# Nanobody variants against Streptococcus SecB

The surface this nanobody covers on SecB, a preprotein translocase subunit from Streptococcus, takes in a strand, a neighbouring helical region and nearby loops. It offers a mix of backbone groups, nonpolar side chains and charges.

Target sequence: MKGLIMERVPIEFEGYRINSIDYSIYEEGLSEDKDKGKLQVKSLLTEDRKNAQLIIKTTVNDENNNRKLIIELSGFFTVHDIERAEEFLSVNGVAILFPYVRSVVSIITSLDNENAVVLPTINFTKPSSE

Starting nanobody: QVQLQESGGGLVQAGGSLRLSCAASGRSISDYYVGWYRQAPGKEREFVATITTSGATLYADSVKGRFTISRDNAKNTVYLQMNSLKPEDTAVYYCAAIRVTKEGGETIYDLNELYWGQGTQVTVSS

Numbering runs sequentially along each chain and follows no antibody scheme. All structures and outcomes here are computed, and none has been checked by experiment. Each trial alters the reference, meaning the best design so far, and is compared with it. Changes are always in the binder, whose three variable loops are called CDR1, CDR2 and CDR3.

1. What does Ile98Arg do in CDR3? Predicted binding is weaker, so the starting design remains the reference. Isoleucine rests against the target's Ile122 and Phe124, whereas the arginine variant cannot be placed reliably on SecB. A long, positively charged side chain is probably hard to accommodate beside this nonpolar pair.

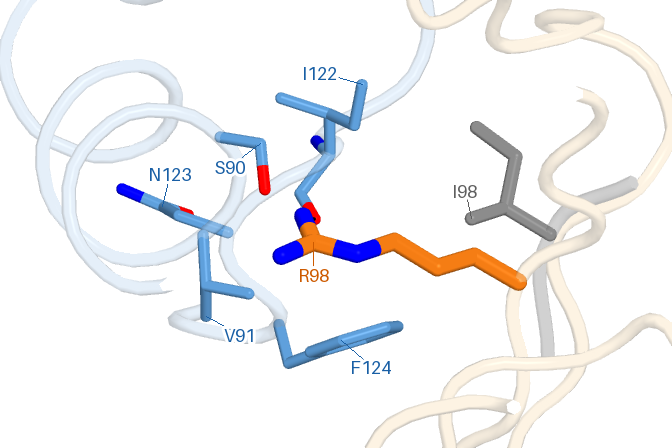
Ile98Arg beside target Ile122, Asn123 and Phe124, with the old side chain gray, the new one orange and target residues blue. Dashes in these pictures mark polar contacts in a single prediction; the text follows the consensus of the predictions, so the two can differ.

2. How does the opposite charge, Ile98Asp, fare? Predicted binding is about the same, and Ile98 stays. Aspartate gives up the packing on target Ile122 and Phe124 but hydrogen bonds to both the backbone and side chain of Asn123. The binder's Leu111 also loses touch with target Leu119 and Ile122. The new polar bonds may offset the lost packing, which suggests that position 98 need not be nonpolar.

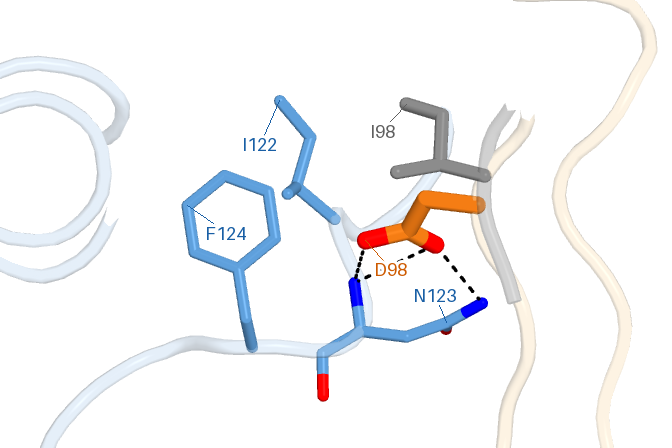
Ile98Asp with target Ile122, Asn123 and Phe124.

3. What follows from placing a large ring system in CDR3 with Asn112Trp? Expected affinity hardly moves, and the change is set aside. Asparagine only grazes target Lys36 and Gly37. Tryptophan lies against both, reaches Pro120 and hydrogen bonds to the Lys36 backbone. These contacts do not explain why no gain appears.

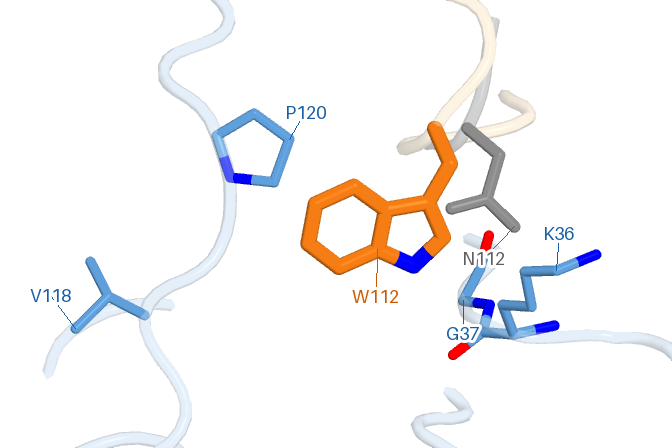
Asn112Trp near target Lys36, Gly37 and Pro120.

4. What is the effect of Leu111Gln, next door in CDR3? It is expected to reduce affinity and is not kept. Leucine shares a backbone hydrogen bond with target Gly37 and nestles among Gly37, Lys38, Leu39, Leu119 and Ile122, bridging the strand and a loop. With glutamine, no dependable model of the complex emerges. Its amide likely pays a price for leaving water to enter this largely nonpolar spot.

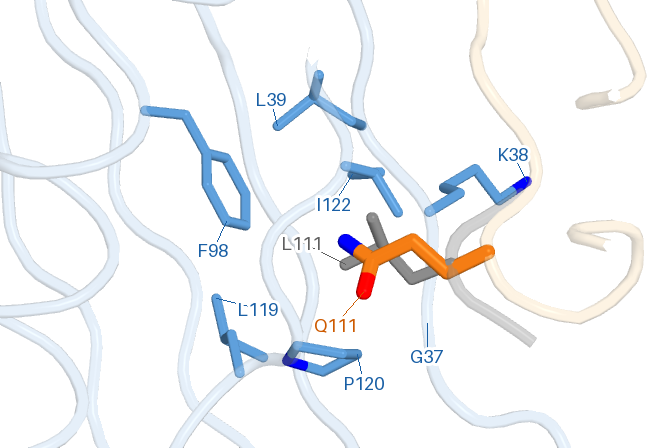
Leu111Gln among target Gly37, Leu39, Leu119 and Ile122.

5. How does the CDR3 pair Tyr109His/Leu111Ile compare? This variant is predicted to bind more weakly, and both changes are dropped. Tyr109 pairs its backbone with target Leu39, lies against Leu39, Val41 and Val94, and hydrogen bonds to the Ser90 backbone. The variant's placement is too uncertain to give contacts. Histidine may fall short of tyrosine's reach, and isoleucine's earlier branch may fit the leucine site poorly, but the two effects cannot be separated.

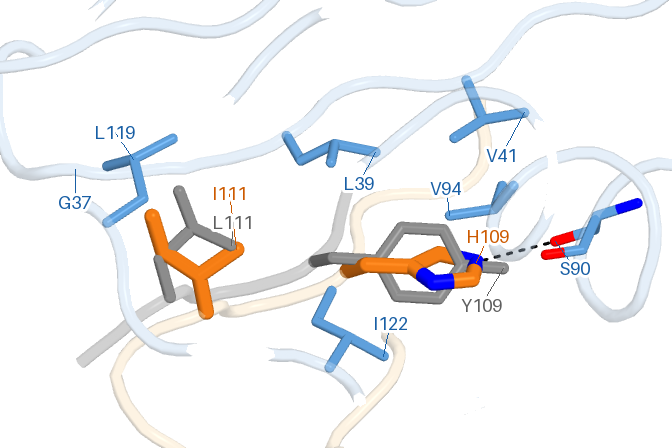
Tyr109His/Leu111Ile with target Leu39, Val41, Ser90, Val94 and Ile122.

6. What happens with Thr50Phe in CDR2? Predicted affinity is essentially unchanged, so threonine remains. Threonine touches Val91 in the target's helical region, and phenylalanine keeps that contact while extending to Phe124. There appears to be room for a ring here, though filling it brings no evident benefit.

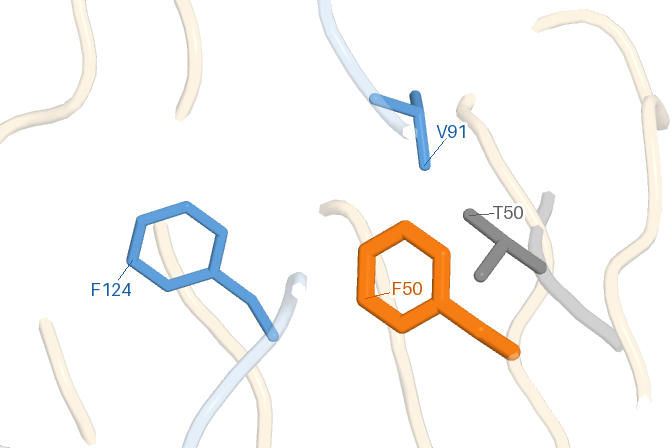
Thr50Phe beside target Val91 and Phe124.

7. What comes of shortening a CDR3 side chain with Leu111Ala? The result is a predicted loss, and Leu111 is retained. The model finds no trustworthy bound arrangement. Alanine could in principle keep the backbone bond to target Gly37, but its methyl group can hardly span the gap from Leu39 to Ile122. Taken with the glutamine result, this suggests that the site needs both bulk and nonpolar character.

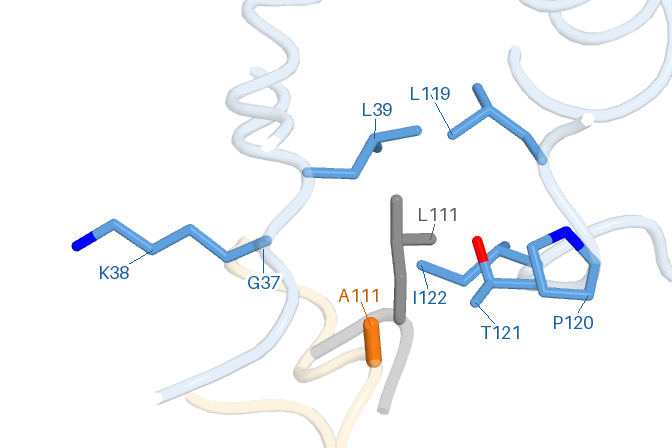
Leu111Ala with target Gly37, Leu39, Leu119 and Ile122.

8. Does Ile108Leu/Asn112Glu, in CDR3, alter the prediction? Computed binding stays about level, and neither change is carried forward. Leu108 keeps isoleucine's contact with target Gln40 but loses Lys38, while Glu112 settles against Lys36 and Gly37 and forms a salt bridge with Lys36. Elsewhere, binder Asp110 gains a salt bridge to target Lys38, and binder Tyr37 trades packing on Phe124 for a hydrogen bond to the Asn123 backbone. The new charge pairs may add little because water competes for them, or the lost packing may cancel them.

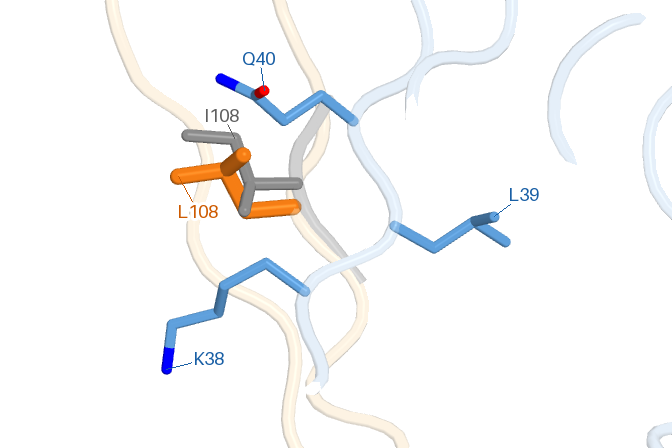
Ile108Leu alongside target Lys38, Leu39 and Gln40.

9. How does the design respond to Tyr109Glu in CDR3? Predicted binding is much weaker, so tyrosine stays. Its ring lies across target Leu39, Val41 and Val94 and its hydroxyl reaches the Ser90 backbone, linking strand to helix. The glutamate variant has no credible docked structure. It plausibly suffers twice, by removing the ring and by bringing a charge to a nonpolar patch.

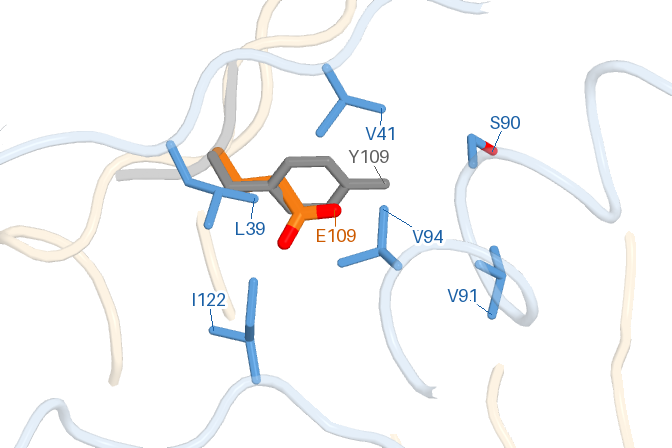
Tyr109Glu near target Leu39, Val41, Ser90 and Val94.

10. What does Glu106Arg/Ile108Val do to this stretch of CDR3? It makes no clear difference to predicted binding, and the reference stands. Glu106 hydrogen bonds to target Gln40 and leans on Lys42; arginine loses the bond but lies along Val41 and Lys42. Valine preserves isoleucine's contacts with Lys38 and Gln40. Binder Tyr37 and Leu111 lose contact with target Phe124 and Leu119, respectively. That a charge reversal is tolerated suggests glutamate's charge contributes little here, although valine could be masking an effect.

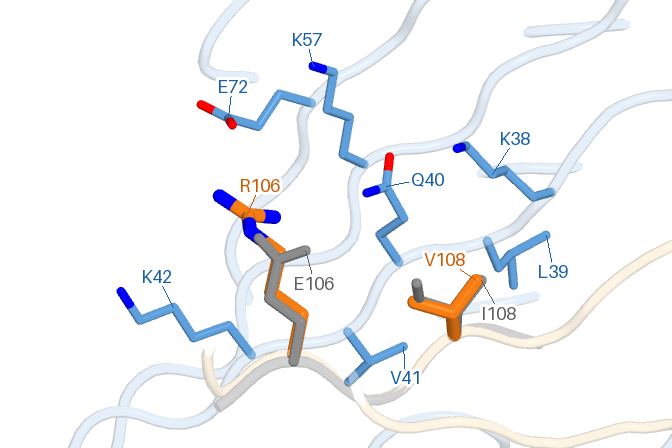
Glu106Arg/Ile108Val along target Lys38, Gln40, Val41 and Lys42.

11. What results from Leu114Lys, late in CDR3? Affinity is expected to be similar, and the change is not adopted. Leucine contacts target Pro120, Ile122 and Phe124, while lysine instead hydrogen bonds to the Thr121 backbone. Binder Tyr33 gains a hydrogen bond to target Ser90, as binder Leu58 and Leu111 part from Glu87 and Leu119. Polar bonds may again be compensating for lost packing.

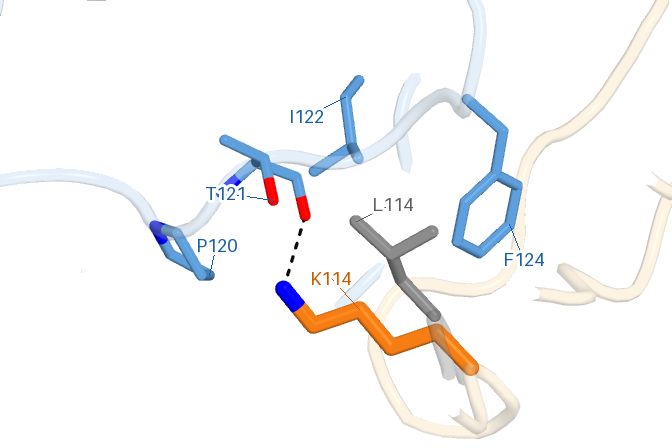
Leu114Lys beside target Pro120, Thr121, Ile122 and Phe124.

12. How does swapping isomers in CDR3, Ile98Leu, turn out? Predicted binding is stronger, and this variant becomes the reference. Isoleucine touches target Ile122 and Phe124, whereas leucine in this model touches only Ile122. Binder Asp110 picks up a contact with target Lys38, and binder Leu58 loses one with Glu87. The contacts alone do not account for the gain; moving the branch away from the backbone may let the loop sit more comfortably.

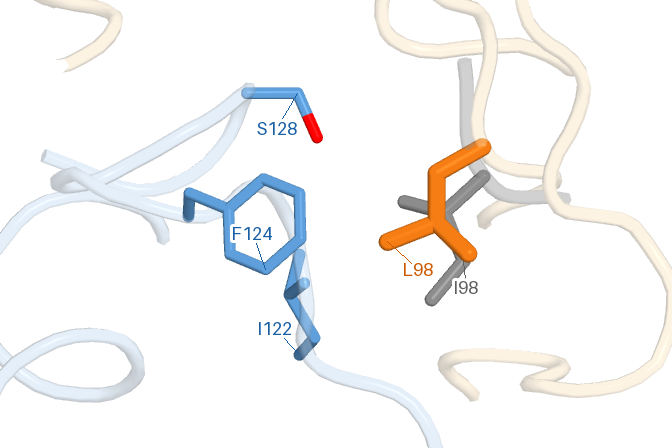
Ile98Leu with target Ile122 and Phe124.

13. What is the effect of Leu58Phe/Thr107Leu, spanning CDR2 and CDR3? The pair is expected to enhance affinity, and both changes join Leu98 in the reference. Phe58 keeps leucine's contacts with target Phe88 and Val91 and adds Glu87. Position 107 holds its backbone hydrogen bond to target Val41 with either side chain. Binder Leu114 gains contact with target Pro120, while binder Ile108 loses Lys38. A broad ring may cover the helix better, but neither change is tested alone, so the credit belongs to the pair.

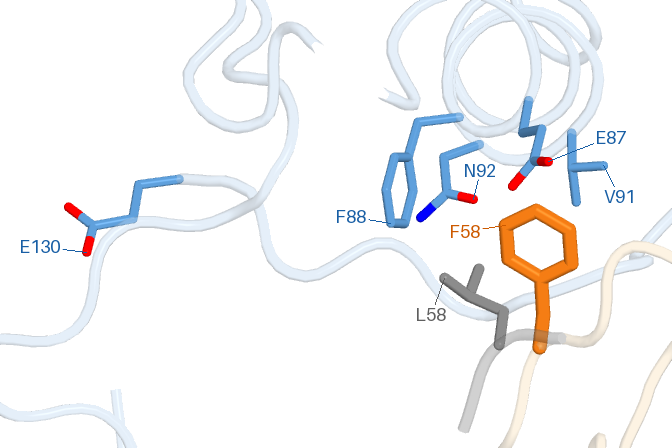
Leu58Phe against target Glu87, Phe88 and Val91.

14. What happens when Glu106Asp shortens an acidic side chain in CDR3? The design is predicted to bind more tightly and takes over as the reference. In the preceding reference, glutamate merely rests against target Lys42. Aspartate forms a salt bridge with that lysine, hydrogen bonds to Gln40 and fits closely along Gln40, Val41 and Lys42. Binder Tyr33 and Ile108 regain contact with target Val91 and Lys38, though binder Leu111 loses Leu119. The shorter side chain seems to hold the same charge in a more useful place.

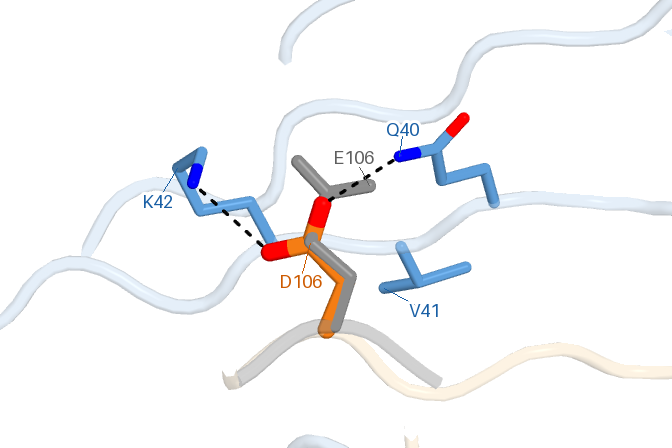
Glu106Asp beside target Gln40, Val41 and Lys42.

15. How does Thr57Leu/Asp106Gly, in CDR2 and CDR3, fare? It brings a predicted loss, and neither change is kept. Position 57 only brushes target Arg84, whether it is threonine or leucine. Glycine gives up the hydrogen bond to Gln40 and the salt bridge to Lys42, leaving faint contact with the strand, and binder Tyr33 slips off target Val91. Removing aspartate is the likelier cause, although the paired change leaves that unproven.

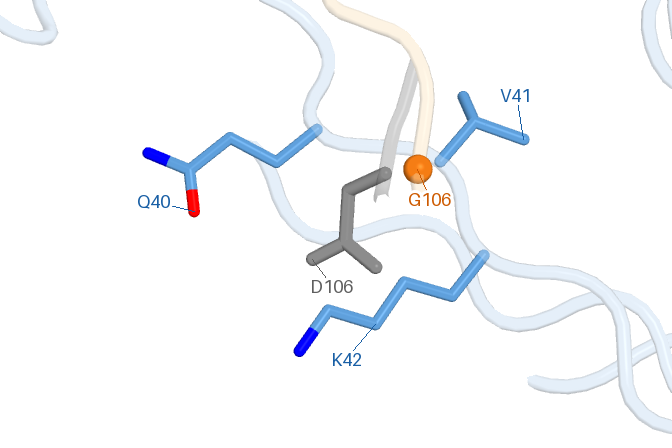
Asp106Gly with target Gln40, Val41 and Lys42.

16. What does adding a hydroxyl in CDR2 through Phe58Tyr do? It is expected to reduce affinity sharply, so Phe58 remains. Tyrosine still lies against target Phe88 and Val91, but replaces packing on Glu87 with a hydrogen bond. Binder Thr50 gains contact with target Phe124, while binder Tyr33 and Ile108 lose Val91 and Lys38. The hydroxyl may be costly to bury or may nudge the binder out of position, though these modest shifts do not fully explain so large a loss.

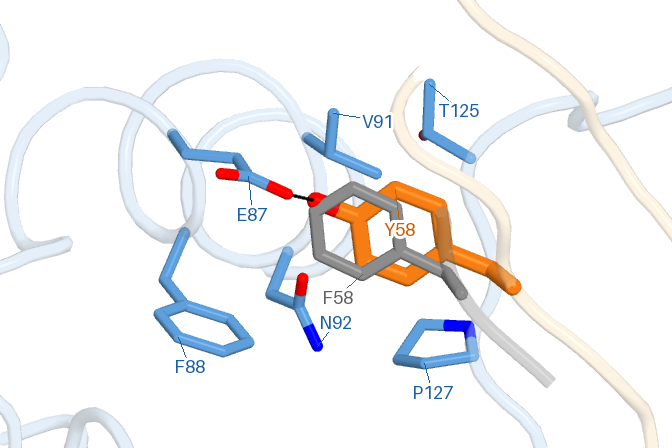
Phe58Tyr near target Glu87, Phe88, Val91 and Asn92.

17. What follows from Tyr33Pro in CDR1? Predicted binding is far weaker, and the reference is unchanged. Tyr33 hydrogen bonds to target Ser90 and touches Val91 and Phe124, joining the helical region to a loop. With proline, the binder's position on SecB is unresolved. Proline removes the aromatic ring and hydroxyl and also restricts the backbone, so lost contacts and a distorted local fold are both plausible causes.

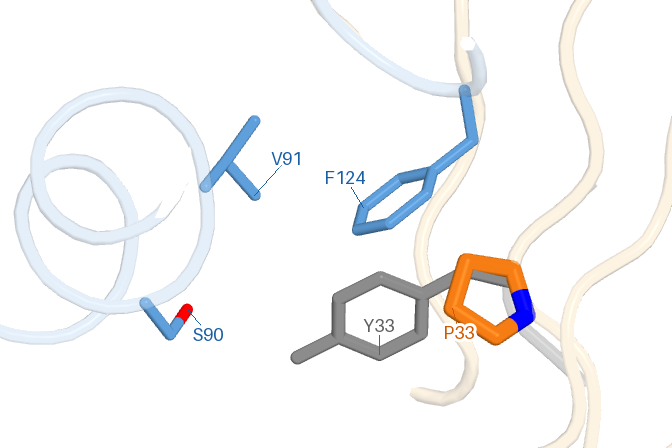
Tyr33Pro beside target Ser90, Val91 and Phe124.

The best design overall is the reference from trial 14, which carries Leu58Phe/Ile98Leu/Glu106Asp/Thr107Leu. It is predicted to bind far more tightly than the starting nanobody, and its interface is modelled with confidence.

Final nanobody: QVQLQESGGGLVQAGGSLRLSCAASGRSISDYYVGWYRQAPGKEREFVATITTSGATFYADSVKGRFTISRDNAKNTVYLQMNSLKPEDTAVYYCAALRVTKEGGDLIYDLNELYWGQGTQVTVSS

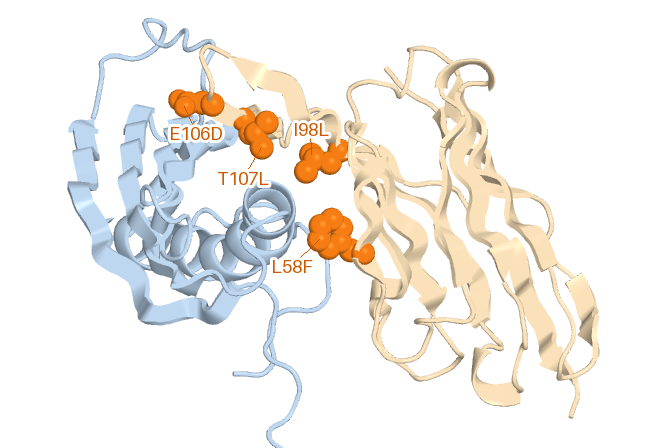
The whole final complex, with SecB pale blue, the nanobody pale orange and the side chains that differ from the start as orange spheres.

The predictions favor a binder whose CDR3 runs along the SecB strand, with the backbones of binder residues 107, 109 and 111 bonded to target Val41, Leu39 and Gly37. Along that stretch they favor tyrosine at 109 to span strand and helix, leucine at 111 to fill the nonpolar space between target Leu39 and Ile122, and a short acid at 106 to meet Gln40 and Lys42.

Around this core, the preferred binder has leucine at 98, which in the final model touches target Ile122 and Phe124, and tyrosine at 33 against Ser90 and Val91. Phenylalanine at 58 covers target Glu87, Phe88 and Val91, though its advantage over leucine is seen only together with Leu107. Binder positions 50, 108, 112 and 114 accept the alternatives tried, with no predicted gain even where contacts are added.

The predictions argue against arginine at 98, glutamate at 109, a small or polar side chain at 111, a ring hydroxyl at 58, proline at 33 and probably glycine at 106. On this surface, close relatives of an existing side chain deserve careful comparison, since moving a branch or removing a methylene can strengthen predicted binding, while adding a hydroxyl can greatly weaken it.